Researcher: A methionine on a helix sits at the centre of this site, on a thioredoxin family protein from Deinococcus. The binder is a nanobody, and both chains are numbered sequentially.

Target: MRDQVRHLTDHDFDTAVQSGKWVVHFTSNNCPPCKAVKAIMAQLSGELPELSFGELNANDNLKTVMVQQVGGYPTVILYANGRPVDLLYGSKSASIYREKAQALAARG

Starting nanobody: DVQLQESGGGSVQAGGSLTLSCTASGLTSGKYAMGWYRQAPGKERELIATIWSPSNPNYKDSVQGRFIITRDNTGDNTKSTVTLQMNRLKPEDTAVYYCNTLNRSTREETWGQGTRVTVSS

The predicted pose of the binder on its target:
């Protein structure tokens, strides 16, 4: 399975995350720690094909950032059928992201 | 109904500063975010700064570092004021600036009538 991180925008975010299980990385320009998180999301998208992975650049998608109450970057939010179920602020280790993504995948 | 009162526009030379203000009233229970759009002549309206709490501003790259959005944190849940401090203005910042509120639950938006900002070289 190849890397399947979808680039989300203000135009498609709500529709995309409305169904299914999503791991979304909110990133911004000039964010060095976001680089590590991008790499981890790409890796996990190959490991966990049951989940959908997305990335949203805050500087180009201010409406979604505002609606989702994202206060800093990187931020990773996990969604189940459009509802946020977990939030990870700041750059975390790959094992932390994997653990949380696996828990999302295991939800009923 | 949400109503917006905008102020603060005008003309300034490049390198100058202006402050825009917007007071939203008629806010009901619920969470509203506020922000600023601008529309330059012949261009589409673009969102340039947003804020949903005093500690959570976000900016488009073209204004990051030059514009500062702030929002009051009053105890009056029916009214809120945002300001946009615009520094180091450039001729390309010339536009009509619109205050906006967004109900984060319903996605309903309310728009101000617009405030003209002109930056001369």
């Amino acid at each position: 399975m190849r890397d399947q991180v979808r680039h989300l925008t203000d135009h498609d975010f709500d529709t995309a995350v409305q169904s299914g299980k999503w791991v979304v990385h909110f990133t911004s320009n000039n964010c060095p720690p976001c680089k590590a998180v991008k790499a981890i999301m790409a890796q996990l998208s190959g490991e966990l094909p049951e989940l959908s992975f997305g990335e949203l650049n805050a500087n180009d998608n201010l409406k979604t950032v505002m609606v989702q109450q994202v206060g800093g970057y990187p931020t990773v939010i996990l969604y189940a059928n459009g509802r946020p179920v977990d939030l990870l602020y700041g750059s975390k280790s790959a094992s932390i992201y994997r653990e949380k993504a696996q828990a999302l995948a295991a939800r009923g | 109904d949400v109503q917006l009162q905008e102020s603060g526009g005008g003309s300034v030379q490049a390198g100058g500063s202006l402050t825009l203000s917007c007071t939203a009233s008629g806010l009901t229970s619920g969470k509203y975010a506020m922000g600023w759009y601008r529309q330059a002549p012949g261009k589409e309206r673009e969102l340039i700064a947003t804020i949903w709490s005093p500690s959570n501003p976000n900016y488009k790259d073209s204004v990051q570092g030059r514009f500062i959005i702030t929002r009051d944190n009053t105890g009056d849940n029916t009214k809120s004021t945002v300001t946009l401090q615009m520094n180091r203005l450039k001729p390309e910042d010339t536009a009509v600036y619109y205050c906006n509120t967004l109900n984060r639950s319903t996605r309903e938006e309310t728009w101000g009538q617009g405030t003209r900002v002109t930056v001369s070289s």

How do they meet?

Modeller: The structures and every effect we discuss come from computation, not experiment. The nanobody's Ala33, Thr50, Trp52 and Leu102 surround that methionine, the target's Met66. CDR2 reaches the target loop carrying Gln69, Gly71 and Tyr73, while CDR3's Arg107 and Glu109 form salt bridges with the target's Asp14 and Lys63.

Researcher: Round one makes the nanobody mutations Asn58Ile and Leu102Glu. What happens?

Modeller: It ranks far worse, with no reliable pose. Isoleucine cannot keep Asn58's hydrogen bond to the target's Tyr73, and glutamate puts a charge where leucine lay against Met66. Either could be responsible.

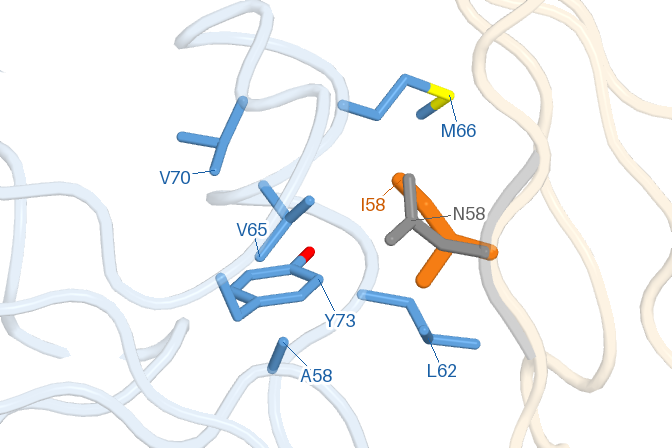
Asn58Ile laid onto the earlier pose near the target's Tyr73, with the old side chain gray, the new one orange and target residues blue. Only one of the repeated predictions is pictured each time, with dashes for its possible hydrogen bonds; the discussion ignores those that don't recur across predictions.

Researcher: What about Thr50Leu in CDR2 with Arg104Lys in CDR3?

Modeller: They are predicted to weaken binding greatly, and the pose becomes uncertain. Leucine may crowd the target's Met66, while lysine lacks the flat guanidinium group arginine can offer Gln69.

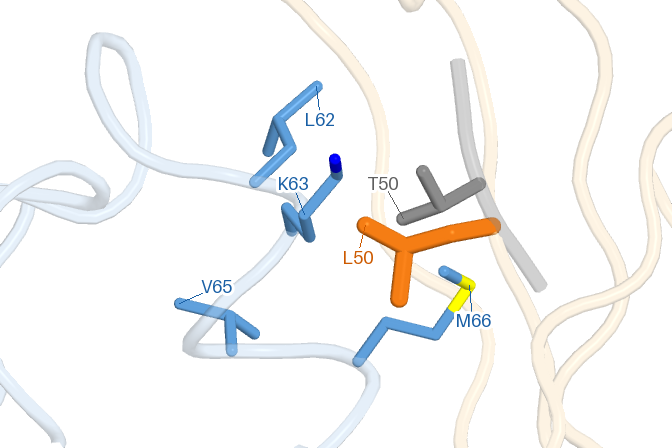
Thr50Leu beside the target's Leu62 and Met66.

Researcher: And Thr50Met with Tyr59Met, both in CDR2?

Modeller: This also ranks far worse, without a dependable pose. Tyr59 bonds to the target's Asn59 through its backbone, which methionine retains, so I suspect the extra length at position 50.

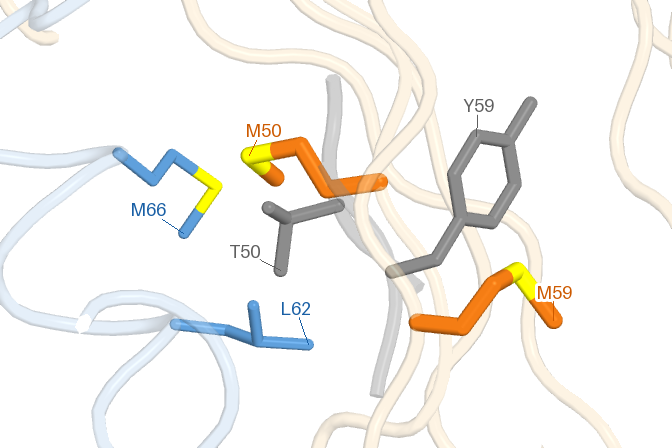
Thr50Met and Tyr59Met with the target's Leu62 and Met66.

Researcher: How do Asn58Trp and Arg104Trp fare?

Modeller: The design ranks far worse and finds no convincing placement. Bulky rings replace polar side chains that met the target's Tyr73 and Gln69, and may not fit.

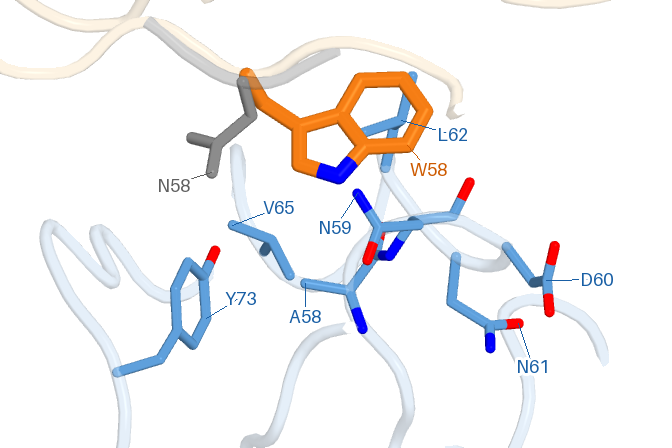
Asn58Trp laid onto the earlier pose near the target's Leu62, Val65 and Tyr73.

Researcher: Round five combines Asn56Asp, Asn58Pro and Leu102Glu.

Modeller: Predicted binding is much weaker, and the pose is unresolved. Negative charges replace side chains that lay against the target's Gly71 and Met66, and proline cannot supply the bond to Tyr73.

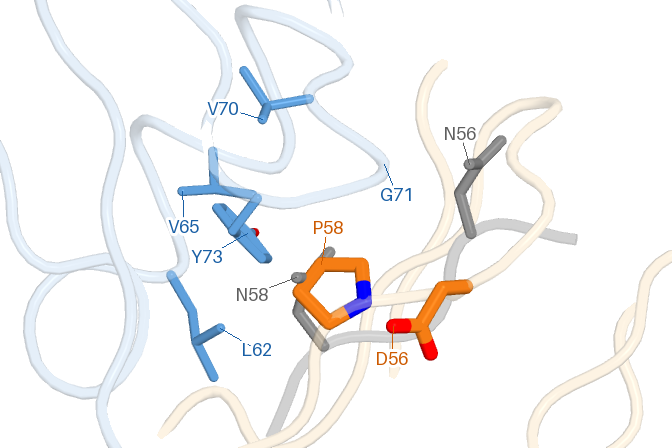
Asn58Pro and Asn56Asp near the target's Gly71 and Tyr73.

Researcher: What do Trp52Gln and Tyr59Val do in CDR2?

Modeller: They rank worse, again with no trustworthy pose. Glutamine gives up the nonpolar surface that covered the target's Met66 and Gln69, and valine might shift the backbone that bonds to its Asn59.

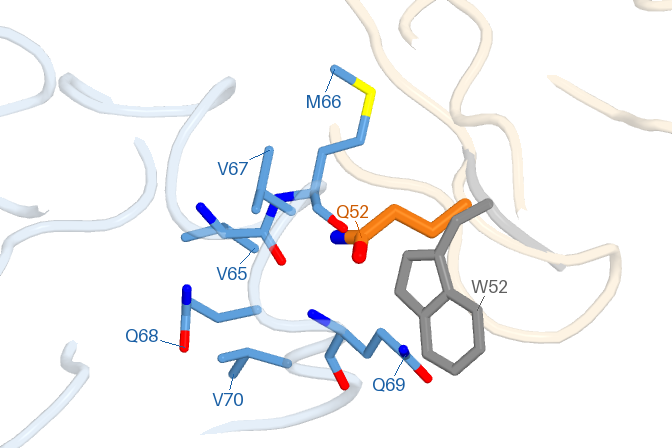
Trp52Gln laid onto the earlier pose beside the target's Met66 and Gln69.

Researcher: And Ala33Gly in CDR1 with Trp52Leu?

Modeller: The pair ranks far better and becomes the current lead. Gly33 only grazes the target's Met66, Leu52 keeps the contact with Gln69, and Leu102 now also reaches Lys63. Smaller side chains may let the nanobody settle better around the methionine, though I cannot divide the credit.

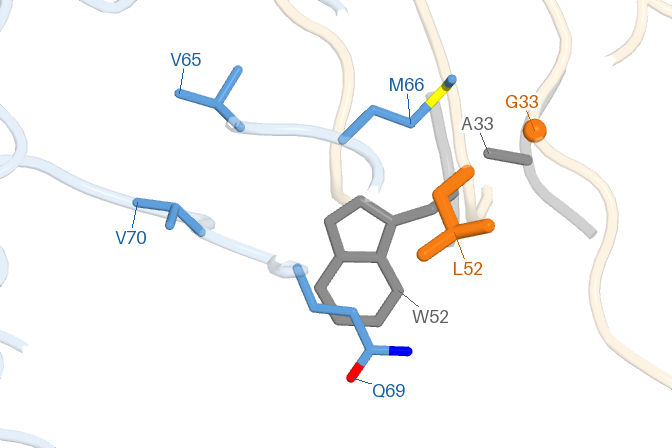
Trp52Leu and Ala33Gly around the target's Met66 and Gln69.

Researcher: On that lead, what about Thr50Ser, Ile51Leu and Leu52Ile in CDR2?

Modeller: Together they are predicted to weaken binding. Ser50 largely loses threonine's hold on the target's Leu62 and Met66, Ile52 only brushes Gln69, and position 51 stays peripheral. New contacts from Asn56 and Asn58 apparently don't compensate.

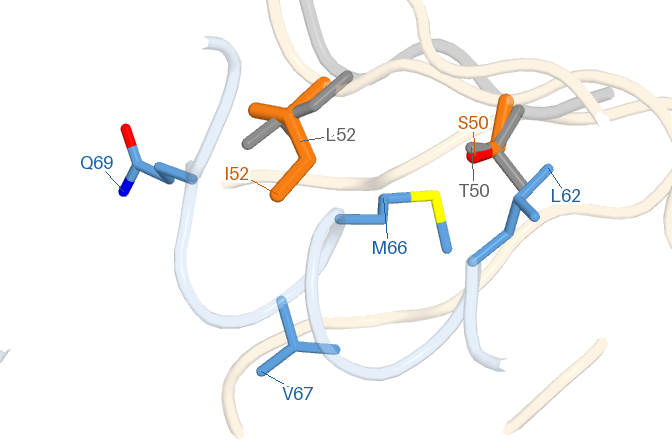
Thr50Ser and Leu52Ile facing the target's Leu62, Met66 and Gln69.

Researcher: Round nine pairs Pro54Ser in CDR2 with Ser105Arg in CDR3.

Modeller: The ranking is essentially unchanged, so the lead stays. Neither position has a lasting target contact, before or after. Asn56 gains packing while Asp61 and Leu102 lose some.

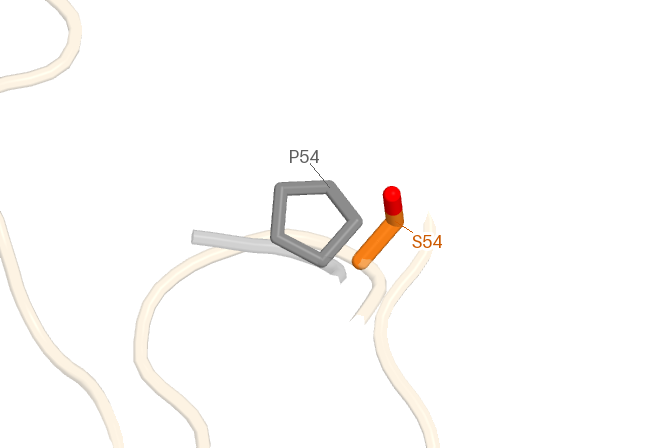
Pro54Ser, with no target residue close enough to draw.

Researcher: And Lys31Asn in CDR1 with Pro54Ser?

Modeller: It ranks level with the lead. Lysine and asparagine alike only skim the target's Gln69, and an added contact between Leu102 and the target's Val67 brings no clear benefit.

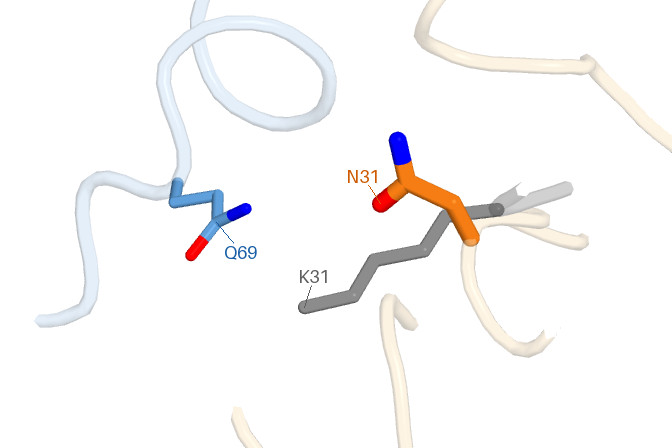
Lys31Asn near the target's Gln69.

Researcher: What about Gly30Asn in CDR1 with Ser105Arg?

Modeller: Predicted binding hardly moves. Both positions stay off the interface, and framework Asp61 loses packing on the target's Asn29 and Asn59 at no evident cost.

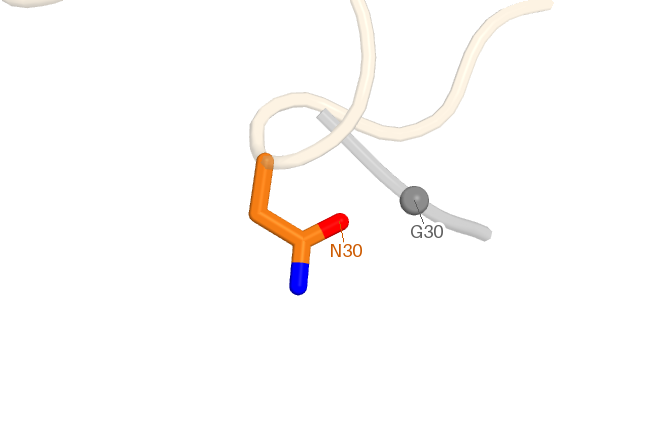
Gly30Asn, with the old binder laid onto the new pose and no target residue close enough to draw.

Researcher: And Gly30Asn with Lys31Asn?

Modeller: Another tie, and the lead is kept. Position 31 loses its faint touch on the target's Gln69, so this part of CDR1 seems to contribute little directly.

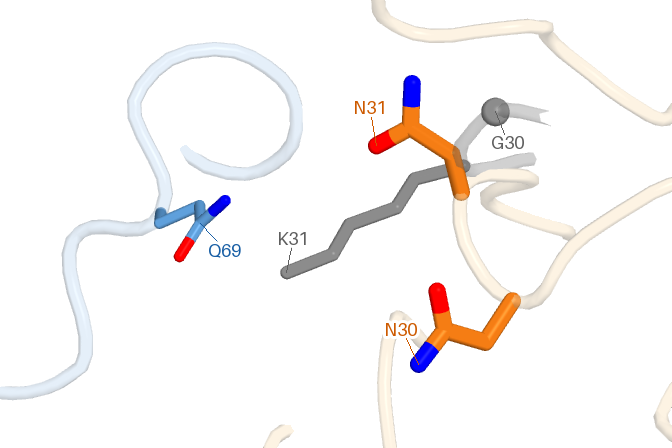
Lys31Asn and Gly30Asn with the target's Gln69.

Researcher: Round thirteen brings Met34Trp in CDR1, Asn58Tyr and Arg104Ala.

Modeller: It ranks far worse, and no credible pose emerges. In the lead, Asn58 rests on the target's Val65 and bonds to Tyr73, while Arg104 bonds to the Val67 backbone. Tyrosine may be too large, alanine cannot reach, and tryptophan at the barely involved position 34 could disturb the fold.

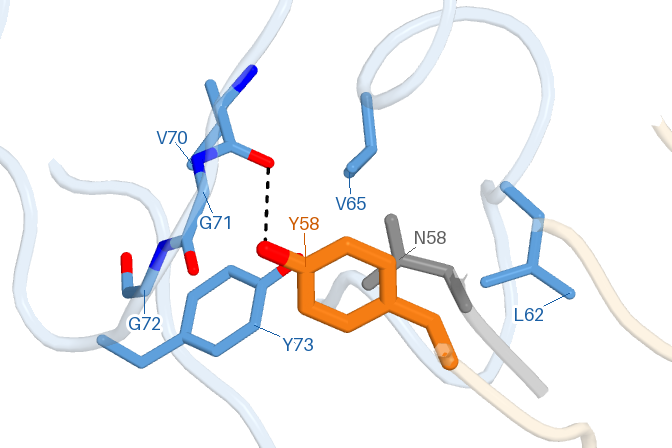
Asn58Tyr near the target's Val65 and Tyr73.

Researcher: How about Tyr59Met, Leu102Tyr and Arg104Met?

Modeller: They rank about the same as the lead, which stays. Tyr102 keeps leucine's packing on the target's Lys63 and Met66 and adds Val67. Met104 still lies against Val67 and Gln69 without arginine's hydrogen bond, and Met59 loses the backbone bond. Extra packing may offset those losses.

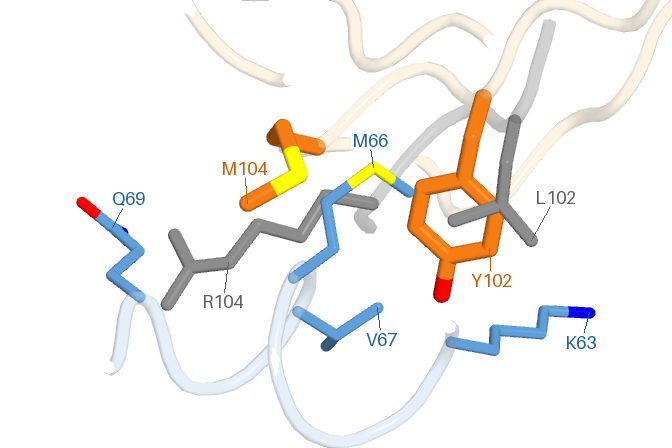
Leu102Tyr and Arg104Met against the target's Lys63, Met66, Val67 and Gln69.

Researcher: And Asn58Glu, Tyr59Ile and Arg107Lys?

Modeller: Binding is predicted to weaken sharply, with the placement left uncertain. Glutamate is longer than asparagine and charged, isoleucine may shift the adjoining backbone, and lysine may not reproduce arginine's salt bridge to the target's Asp14.

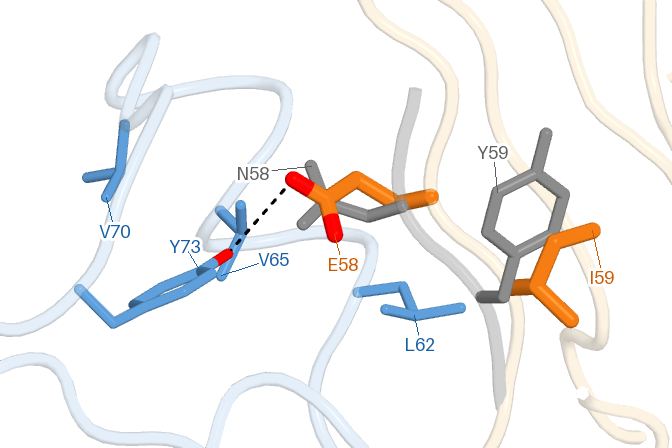
Asn58Glu and Tyr59Ile near the target's Leu62, Val65 and Tyr73.

Researcher: What comes of Gly30Asn, Pro54Ser and Ser55Gly?

Modeller: This ranks better and becomes the current lead. None holds a steady contact, but Asn56 now packs against the target's Gly71 and bonds to its backbone, and Asn58 packs against Tyr73. Asp61 loses some packing. A more flexible CDR2 may help, but although Ser55Gly is the only new mutation, it is not tested alone.

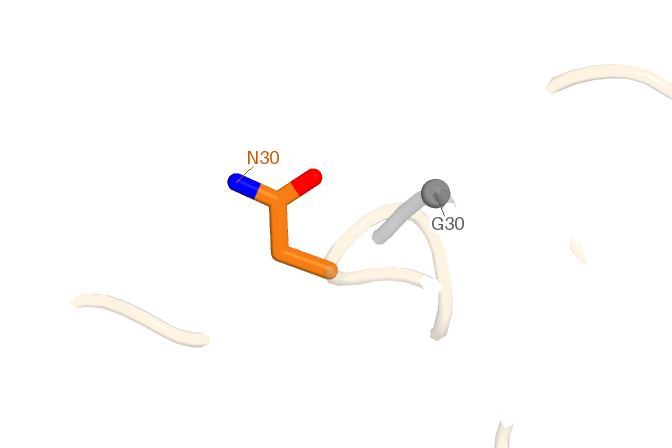
Gly30Asn, with the old binder laid onto the new pose and no target residue near enough to show.

Researcher: From there, what about Asn30Ser, Gly33Ala and Leu52Trp?

Modeller: The variant ranks far worse. Position 30 stays out of contact, Ala33 meets the target's Met66 again, and Trp52 leaves it for Gln69, Val70 and Gly71. Asn56, Leu102 and Arg104 all lose packing, suggesting the added bulk displaces them.

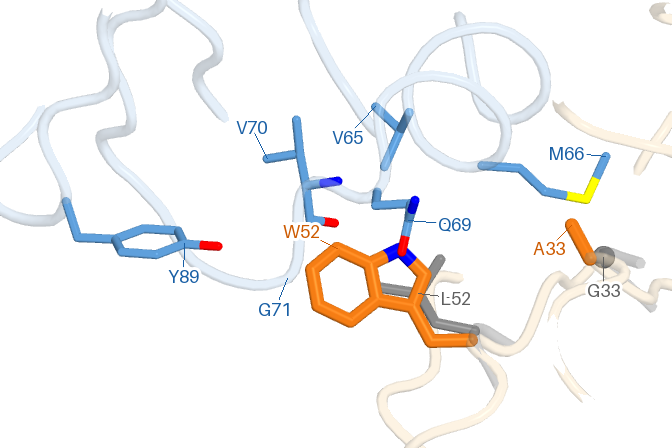
Leu52Trp and Gly33Ala near the target's Met66, Gln69, Val70 and Gly71.

Researcher: And just Gly33Ala with Leu52Trp?

Modeller: That is also predicted to weaken binding greatly, so the pair does the damage without Asn30Ser. Ala33 presses on the target's Met66, Trp52 keeps only Gln69, and Leu102 loses Lys63, reversing its gain in round seven.

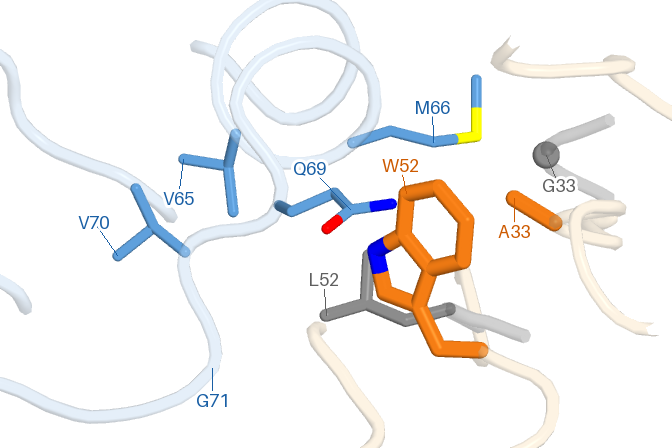
Leu52Trp and Gly33Ala beside the target's Met66 and Gln69.

Researcher: What do Leu52Glu and Asn58Asp give?

Modeller: They rank worse. Glu52 hardly reaches the target's Met66 and Gln69, where leucine packed. Asp58, close to asparagine in shape, keeps the hydrogen bond to Tyr73 but loses the packing, and Asn56 loses its bond to Gly71.

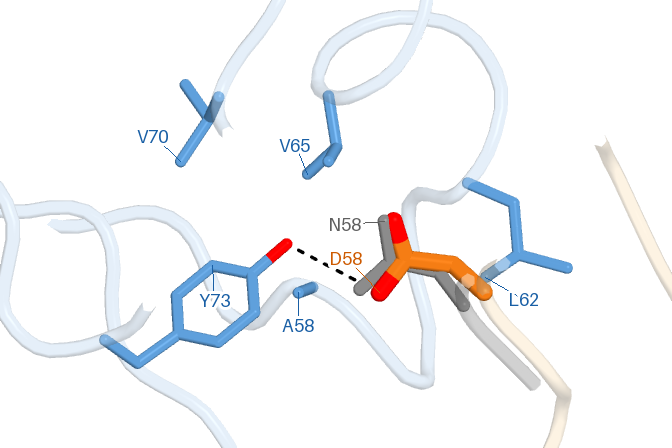
Asn58Asp near the target's Val65 and Tyr73.

Researcher: Which design comes out best overall?

Modeller: The lead from round sixteen, carrying Gly30Asn, Ala33Gly, Trp52Leu, Pro54Ser and Ser55Gly. It ranks far better than the start, with a confidently predicted interface.

Final nanobody: DVQLQESGGGSVQAGGSLTLSCTASGLTSNKYGMGWYRQAPGKERELIATILSSGNPNYKDSVQGRFIITRDNTGDNTKSTVTLQMNRLKPEDTAVYYCNTLNRSTREETWGQGTRVTVSS

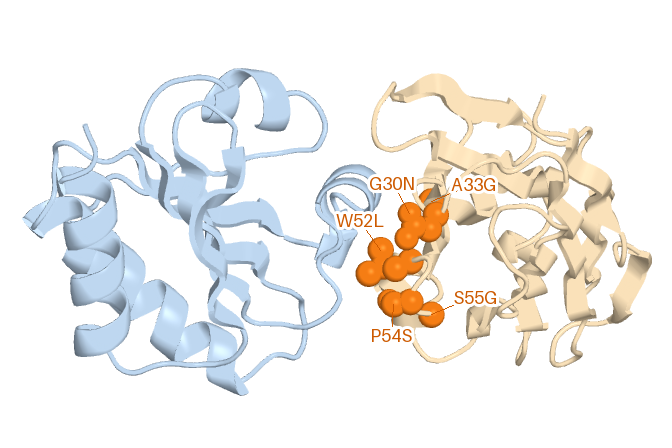
The final complex, with the target pale blue, the binder pale orange and side chains that differ from the start as orange spheres.

Researcher: So what does this target want from a binder?

Modeller: The predictions favor uncrowded, largely nonpolar packing around the target's Met66: Gly33 paired with Leu52, threonine at 50, and leucine or possibly tyrosine at 102, with framework Leu47 against the target's Leu62 and Lys63.

Along the target's Gly71 and Tyr73, they favor small, neutral hydrogen bonders, Asn56 and Asn58, perhaps helped by flexibility at 54 and 55. The best design also keeps Arg104 against Val67 and Gln69, the bonds from Tyr59 and Asp61 to the target's Asn59 and Asn29, and the salt bridges from Arg107 and Glu109 to Asp14 and Lys63.

They disfavor Ala33 paired with Trp52, longer or smaller residues at 50, glutamate at 52 or 102, and replacing Asn58. Since the mutations come in groups, these warnings about single positions remain inferences.